Design review of a minibinder against a Bacteroidales DUF721 protein

The starting design is a 65-residue, three-helix minibinder that lies along the mostly helical N-terminal stretch of its target, a DUF721 domain-containing protein from Bacteroidales. All structures here are computer models, and the binding outcomes are predictions drawn from them, not measurements.

Target sequence: MKRFNTEGISDILGKFLREEGLEIPLLEHRALRAWPEVMGQAIARYTSDLRIRNGILYVKVSSAPLRQNLQMAHKSIADKINNHVGSHVLTDVRMV

Starting binder: MTSEEIARRMATIIVNELGDNLPFLERVLRSLVAWAERQSPRLGELAKKAVPIAIREYAARKAAQ

The binder's first helix lays Ile13 and Ile14 against target Leu13, and its Glu17 and the following loop's Asp20 pair with target Arg30 and Arg33. The second helix covers target Phe16 with Val28, Ser31, Leu32 and Trp35, and the third reaches target Phe4. Each design below is compared with its parent, the best design up to that point. Replacements are always in the binder.

The first design changes arginine 27 to threonine and serine 40 to threonine. The old residues only graze target Leu22 and Met1, respectively. The pair is predicted to be harmless, though no gain. Neither threonine keeps a steady contact, so those light touches seem dispensable.

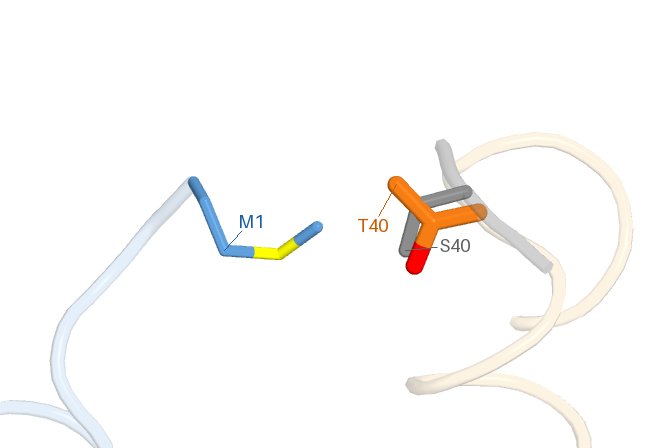
Serine 40 to threonine beside target Met1, with the old side chain gray, the new one orange and target residues blue. In every panel, a dashed line is a polar contact in that particular model; the discussion ignores those that don't recur across predictions.

Another design changes arginine 27 to lysine and arginine 42 to glutamate, where Arg27 brushes target Leu22 and Arg42 rests on target Phe4. This is expected to hurt badly, and no reliable complex emerges. Lysine is the milder change, so suspicion falls on placing a carboxylate by an aromatic ring, but the two are not tested apart.

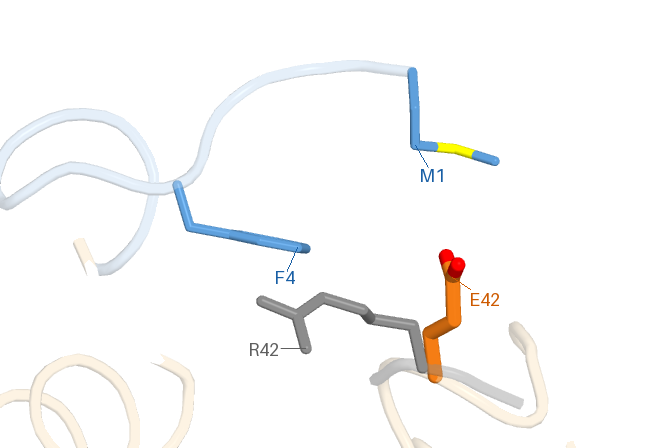
Arginine 42 to glutamate, with target Met1 and Phe4.

Serine 31 to threonine comes with arginine 42 to tyrosine, at positions that touch target Phe16 and Phe4, respectively. Predicted binding stays about level. Thr31 extends its contacts to target Glu20 and Leu22, and Tyr42 still lies on Phe4. Position 42 apparently needs no positive charge, and the wider reach at 31 brings no evident benefit.

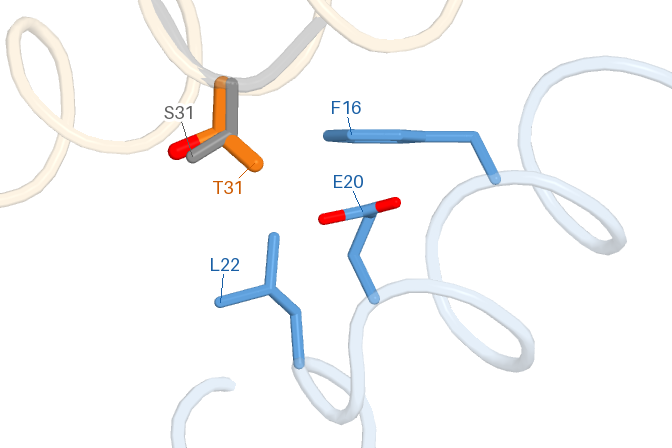
Serine 31 to threonine among target Phe16, Glu20 and Leu22.

One design combines leucine 18 to glutamate, phenylalanine 24 to tyrosine, leucine 43 to histidine and leucine 46 to valine. In the parent, Leu18 meets target Leu26, Phe24 meets target Pro25 and His29, and Leu43 and Leu46 share target Phe4, with Leu43 also reaching Met1 and Ile12. The set is predicted to be very harmful, leaving the binder without a dependable placement. Making several greasy contacts more polar or smaller probably costs too much packing, though no single replacement can be blamed.

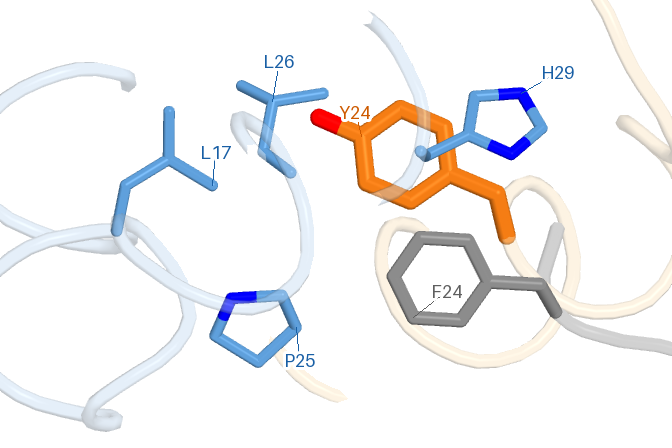
Phenylalanine 24 to tyrosine, with target Pro25, Leu26 and His29.

Arginine 42 to glutamate is next paired with lysine 49 to glutamate. Arg42 lies against target Phe4, while Lys49 has no lasting target contact. A large loss of binding is predicted, with no trustworthy complex. Both designs carrying Glu42 fare this way, which implicates it without isolating it. It may cover Phe4 less well than arginine or tyrosine, or disturb charge interactions within the binder.

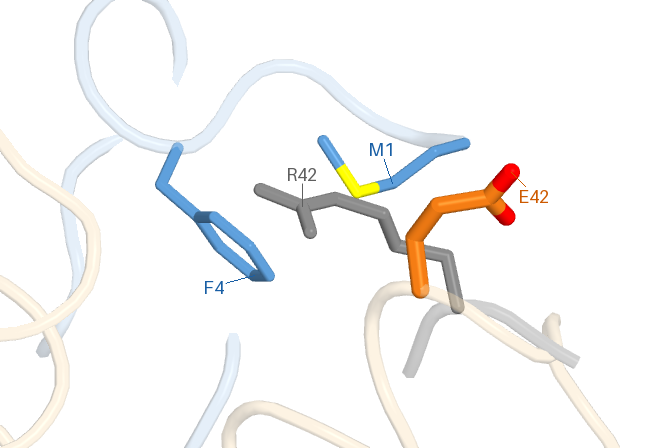
Arginine 42 to glutamate near target Met1 and Phe4.

Aspartate 20 to glutamine alters the loop residue that forms a salt bridge with target Arg33. The replacement is expected neither to help nor to hurt. Gln20 gives up the bridge, hydrogen-bonds to the backbone of target Pro25 and leans on His29. One polar link can apparently stand in for another here.

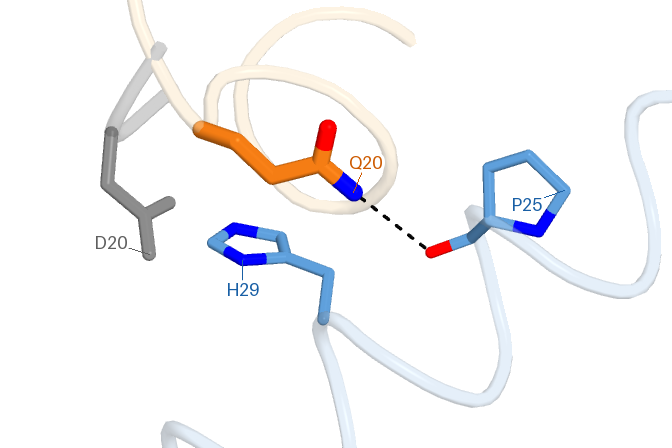
Aspartate 20 to glutamine, with target Pro25 and His29.

Leucine 43 to isoleucine moves the branch point of a side chain that touches target Met1, Phe4 and Ile12. It is predicted to be harmless. Ile43 holds none of those contacts steadily, while binder Met10 picks up target Leu13. Either that compensates, or the leucine's contacts are worth little.

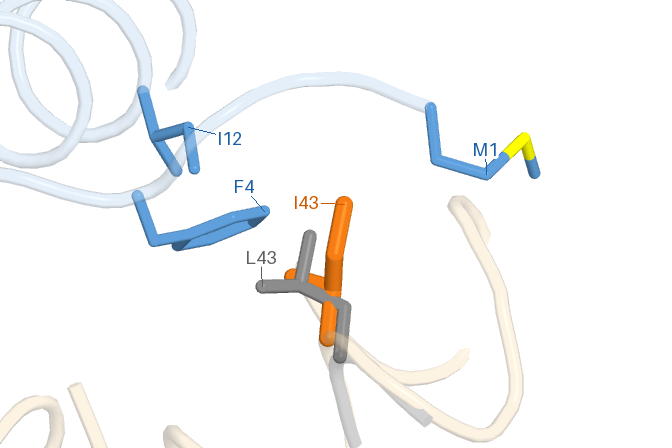
Leucine 43 to isoleucine, with target Met1, Phe4 and Ile12.

Arginine 9 to glutamate is joined by serine 31 to arginine. Arg9 hydrogen-bonds to target Thr6 and lies on Ile9, and Ser31 touches target Phe16. The prediction is essentially unchanged. Glu9 stays against Thr6 and Ile9 without the hydrogen bond, and Arg31 keeps Phe16 while adding a salt bridge and a backbone hydrogen bond to target Glu20. The gain and loss may cancel, or both may be minor.

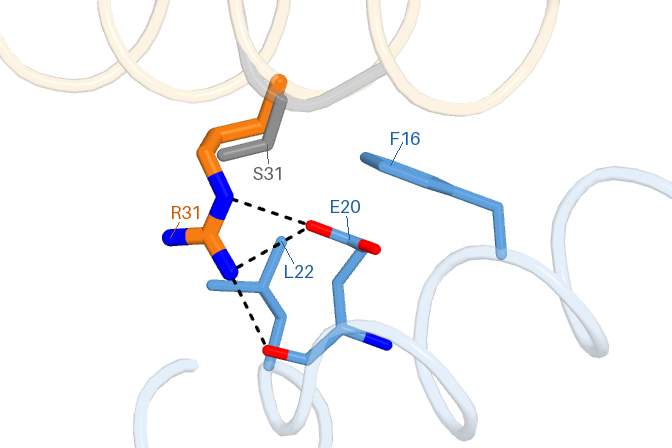
Serine 31 to arginine, with target Phe16, Glu20 and Leu22.

Leucine 43 to methionine puts an unbranched side chain where the leucine meets target Met1, Phe4 and Ile12. This is expected to help, and the design becomes the parent. Met43 touches only Ile12. Elsewhere, binder Glu17 gains a backbone hydrogen bond with target Arg33, and binder Leu18 shifts from target Leu26 to His29. The flexible methionine may let the binder settle differently, but its own contacts do not explain the gain.

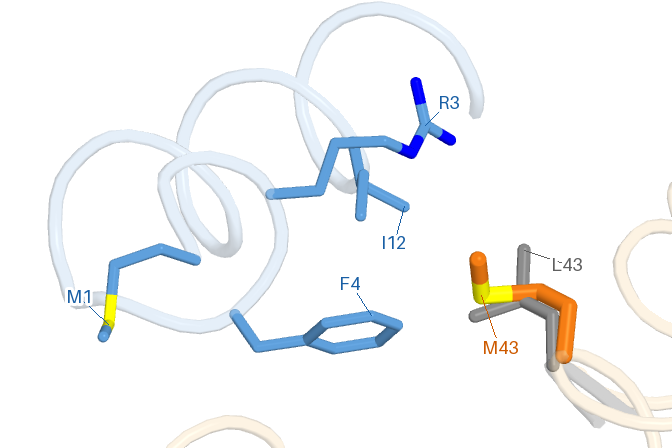
Leucine 43 to methionine, with target Met1, Arg3, Phe4 and Ile12.

On this parent, methionine 10 to glutamine accompanies phenylalanine 24 to histidine. Met10 rests on target Ile9, and Phe24 on target Pro25, Leu26 and His29. The pair is predicted to be strongly harmful, and the model finds no convincing pose. Both put polar groups against largely nonpolar surface, a plausible cause whichever matters more.

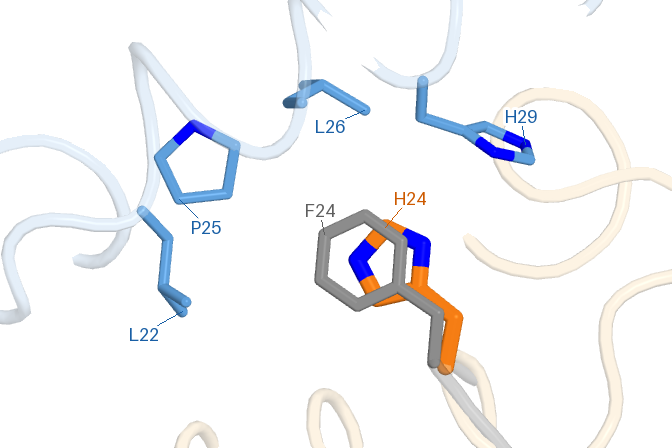
Phenylalanine 24 to histidine, with target Leu22, Pro25, Leu26 and His29.

Another combination is arginine 9 to lysine, isoleucine 14 to glutamine, glutamate 17 to leucine and leucine 32 to asparagine. Arg9 touches target Thr6 and Ile9, Ile14 and Leu32 cover target Leu13 and Phe16, and Glu17 lies on target Leu26 while bridging to Arg30 and Arg33. Together they are expected to hurt severely, with no reliable binding arrangement. The design removes both an acid facing arginines and greasy side chains facing nonpolar ones, and either loss might suffice.

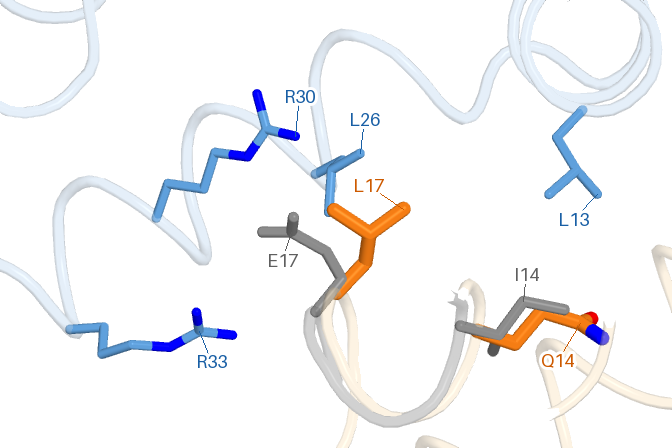
Glutamate 17 to leucine and isoleucine 14 to glutamine, with target Leu13, Leu26, Arg30 and Arg33.

Aspartate 20 to histidine replaces a residue that now hydrogen-bonds to target His29 and touches Arg33. It is predicted to be harmful. His20 merely rests on His29, and binder Glu17 loses its backbone hydrogen bond with Arg33. Unlike the earlier glutamine, the ring supplies no substitute hydrogen bond, which may be the difference.

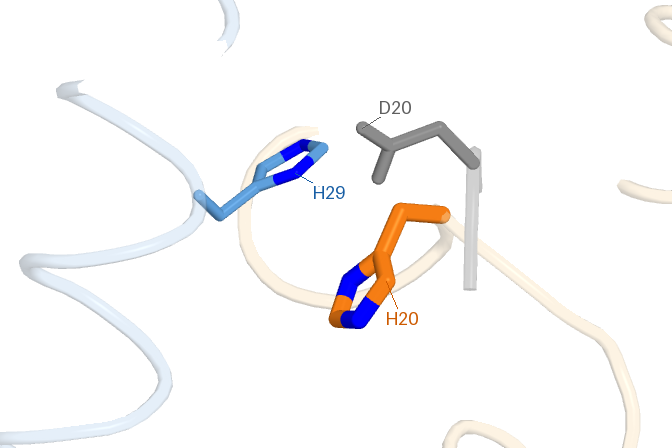
Aspartate 20 to histidine beside target His29.

A further design carries isoleucine 14 to leucine, leucine 18 to glutamine, valine 28 to isoleucine and serine 31 to threonine. Ile14 touches target Leu13, Leu18 touches target His29, and Val28 and Ser31 touch target Phe16. The combination is expected to hurt. Leu14, Ile28 and Thr31 keep those partners, but Gln18 only skims Leu26 and His29, and the hydrogen bonds from binder Glu17 to Arg33 and binder Asp20 to His29 disappear. Weaker packing at 18 is a likely contributor, though it is not isolated.

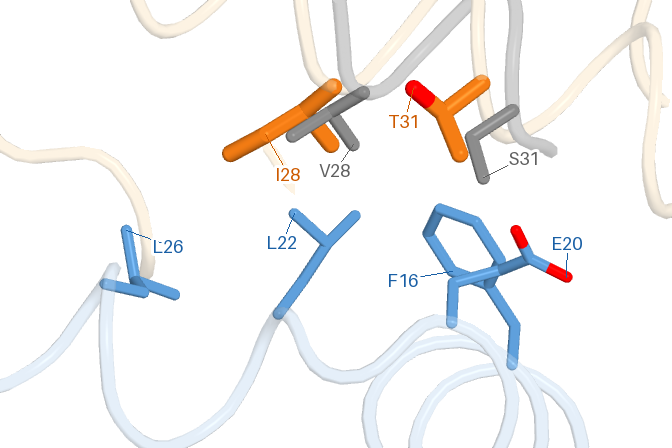
Serine 31 to threonine and valine 28 to isoleucine, with target Phe16, Glu20, Leu22 and Leu26.

Arginine 9 to lysine returns with glutamate 17 to arginine, leucine 32 to proline and leucine 46 to isoleucine. The old residues contact, in order, the target's Thr6 and Ile9; Leu26, Arg30 and Arg33; Phe16; and Phe4. The predicted harm is large, and no credible complex forms. Proline could break the second helix, and Arg17 would face like charges.

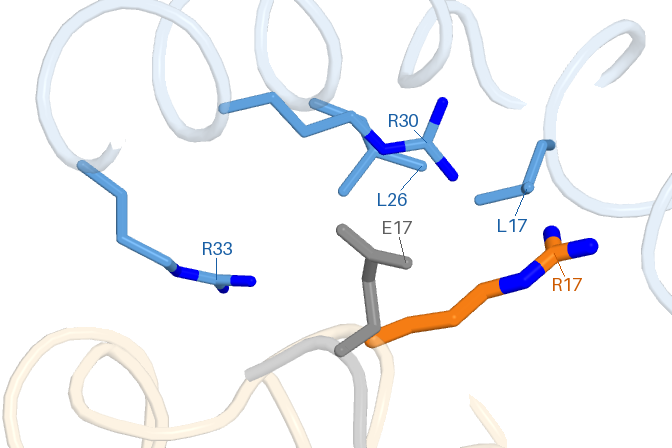
Glutamate 17 to arginine, with target Leu26, Arg30 and Arg33.

Glutamate 17 to arginine is then made alone, at the residue that lies on target Leu26 and pairs with Arg30 and Arg33. By itself it is expected to hurt greatly, again leaving no dependable pose. The likely reason is that attraction to the target's arginines turns into repulsion. This replacement could therefore account for the preceding result without the proline.

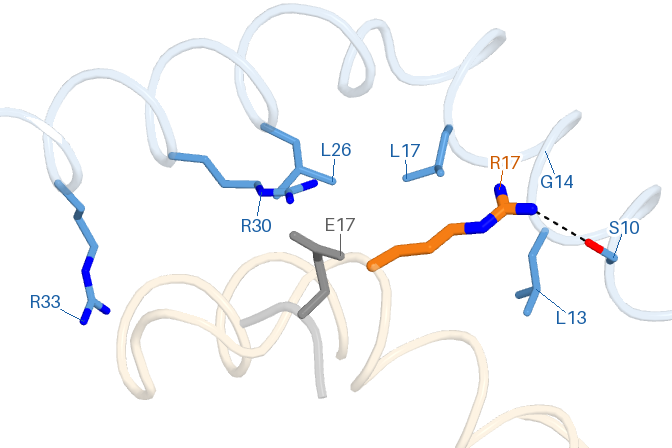
Glutamate 17 to arginine, with target Leu13, Leu17, Leu26, Arg30 and Arg33.

Alanine 36 to valine and serine 40 to aspartate alter positions with no steady target contact in the parent. The pair is predicted to be helpful and is carried forward. Val36 stays clear of the target, while Asp40 meets target Met1. Binder Ile6 and Met10 gain target Ile12, and Met10 also gains Leu13, although some other first-helix contacts lapse. Valine may adjust the binder's internal packing, and aspartate may suit the target's basic N-terminus, but their effects cannot be separated.

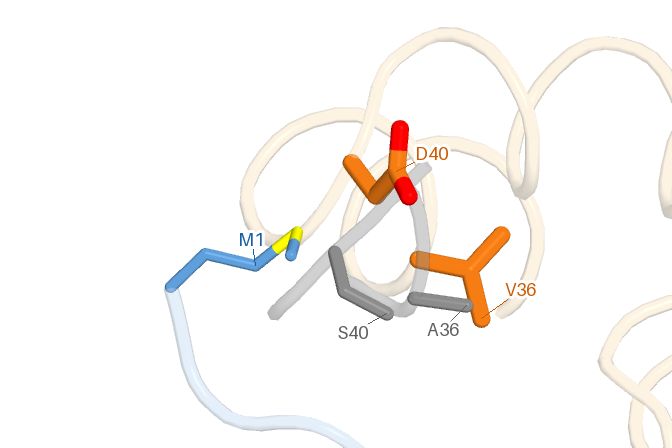
Serine 40 to aspartate and alanine 36 to valine, with target Met1.

The next design changes serine 3 to aspartate, phenylalanine 24 to leucine, glutamate 37 to histidine and arginine 38 to lysine. Ser3 and Glu37 have no steady target partner, Phe24 covers target Pro25, Leu26 and His29, and Arg38 forms a salt bridge with target Glu20. The set is expected to help and is kept. Leu24 retains Pro25 and His29, Asp3 grazes target Met1, and His37 and Lys38 make no lasting contact. Binder Ile13 regains target Leu13. These contacts do not clearly explain the gain, but neither the ring at 24 nor the bridge at 38 appears essential.

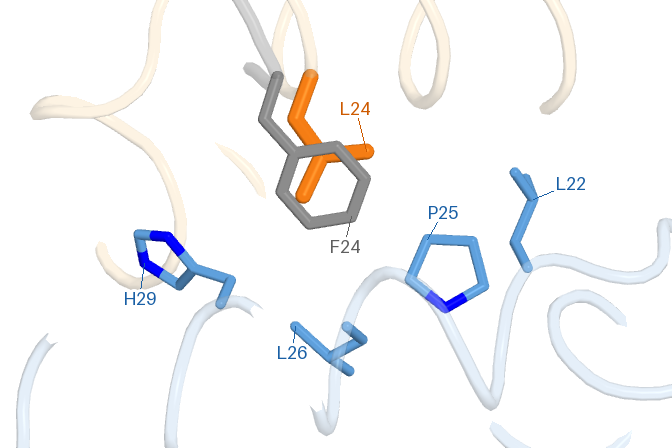
Phenylalanine 24 to leucine, with target Leu22, Pro25, Leu26 and His29.

That design is the best overall, with a confidently modeled interface and far better predicted binding than the start. It carries Asp3, Leu24, Val36, His37, Lys38, Asp40 and Met43.

Final binder: MTDEEIARRMATIIVNELGDNLPLLERVLRSLVAWVHKQDPRMGELAKKAVPIAIREYAARKAAQ

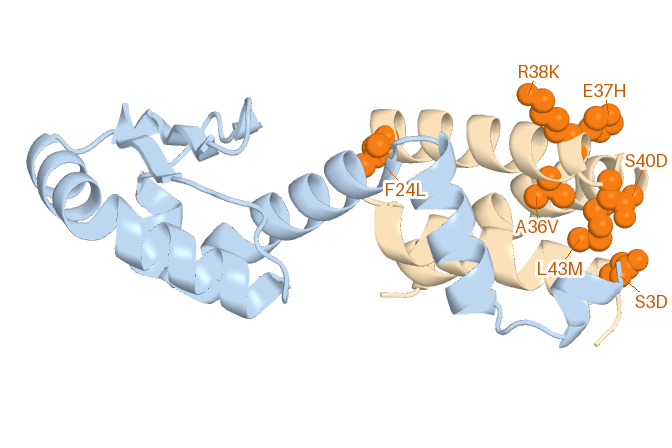
The final complex, with the target pale blue, the binder pale orange and side chains that differ from the start as orange spheres.

The predictions favor a binder that covers the target's nonpolar stripe and offers acidic or hydrogen-bonding groups to its His29, Arg30 and Arg33. The clearest preference is at binder position 17: keep glutamate and avoid a positive charge. Position 20 does well with aspartate or glutamine, and less well with histidine. Nonpolar residues at binder positions 10, 13 and 14 cover target Leu13, those at 28 and 32 cover Phe16, and those at 18 and 24 cover the surface from Pro25 to His29, with leucine or phenylalanine serving at 24. Binder Trp35 spans target Ile12, Lys15, Phe16, Glu19 and Glu20 and looks central, although it is never replaced.

Binder positions 9, 27 and 31 appear more forgiving. Methionine is favored at 43, and Val36 with Asp40 as a pair, for reasons the contacts only partly reveal. The predictions argue against glutamate at 42, polar side chains at 10, 14, 18, 24 and 32, and proline in the second helix, though all of these warnings come from combined replacements.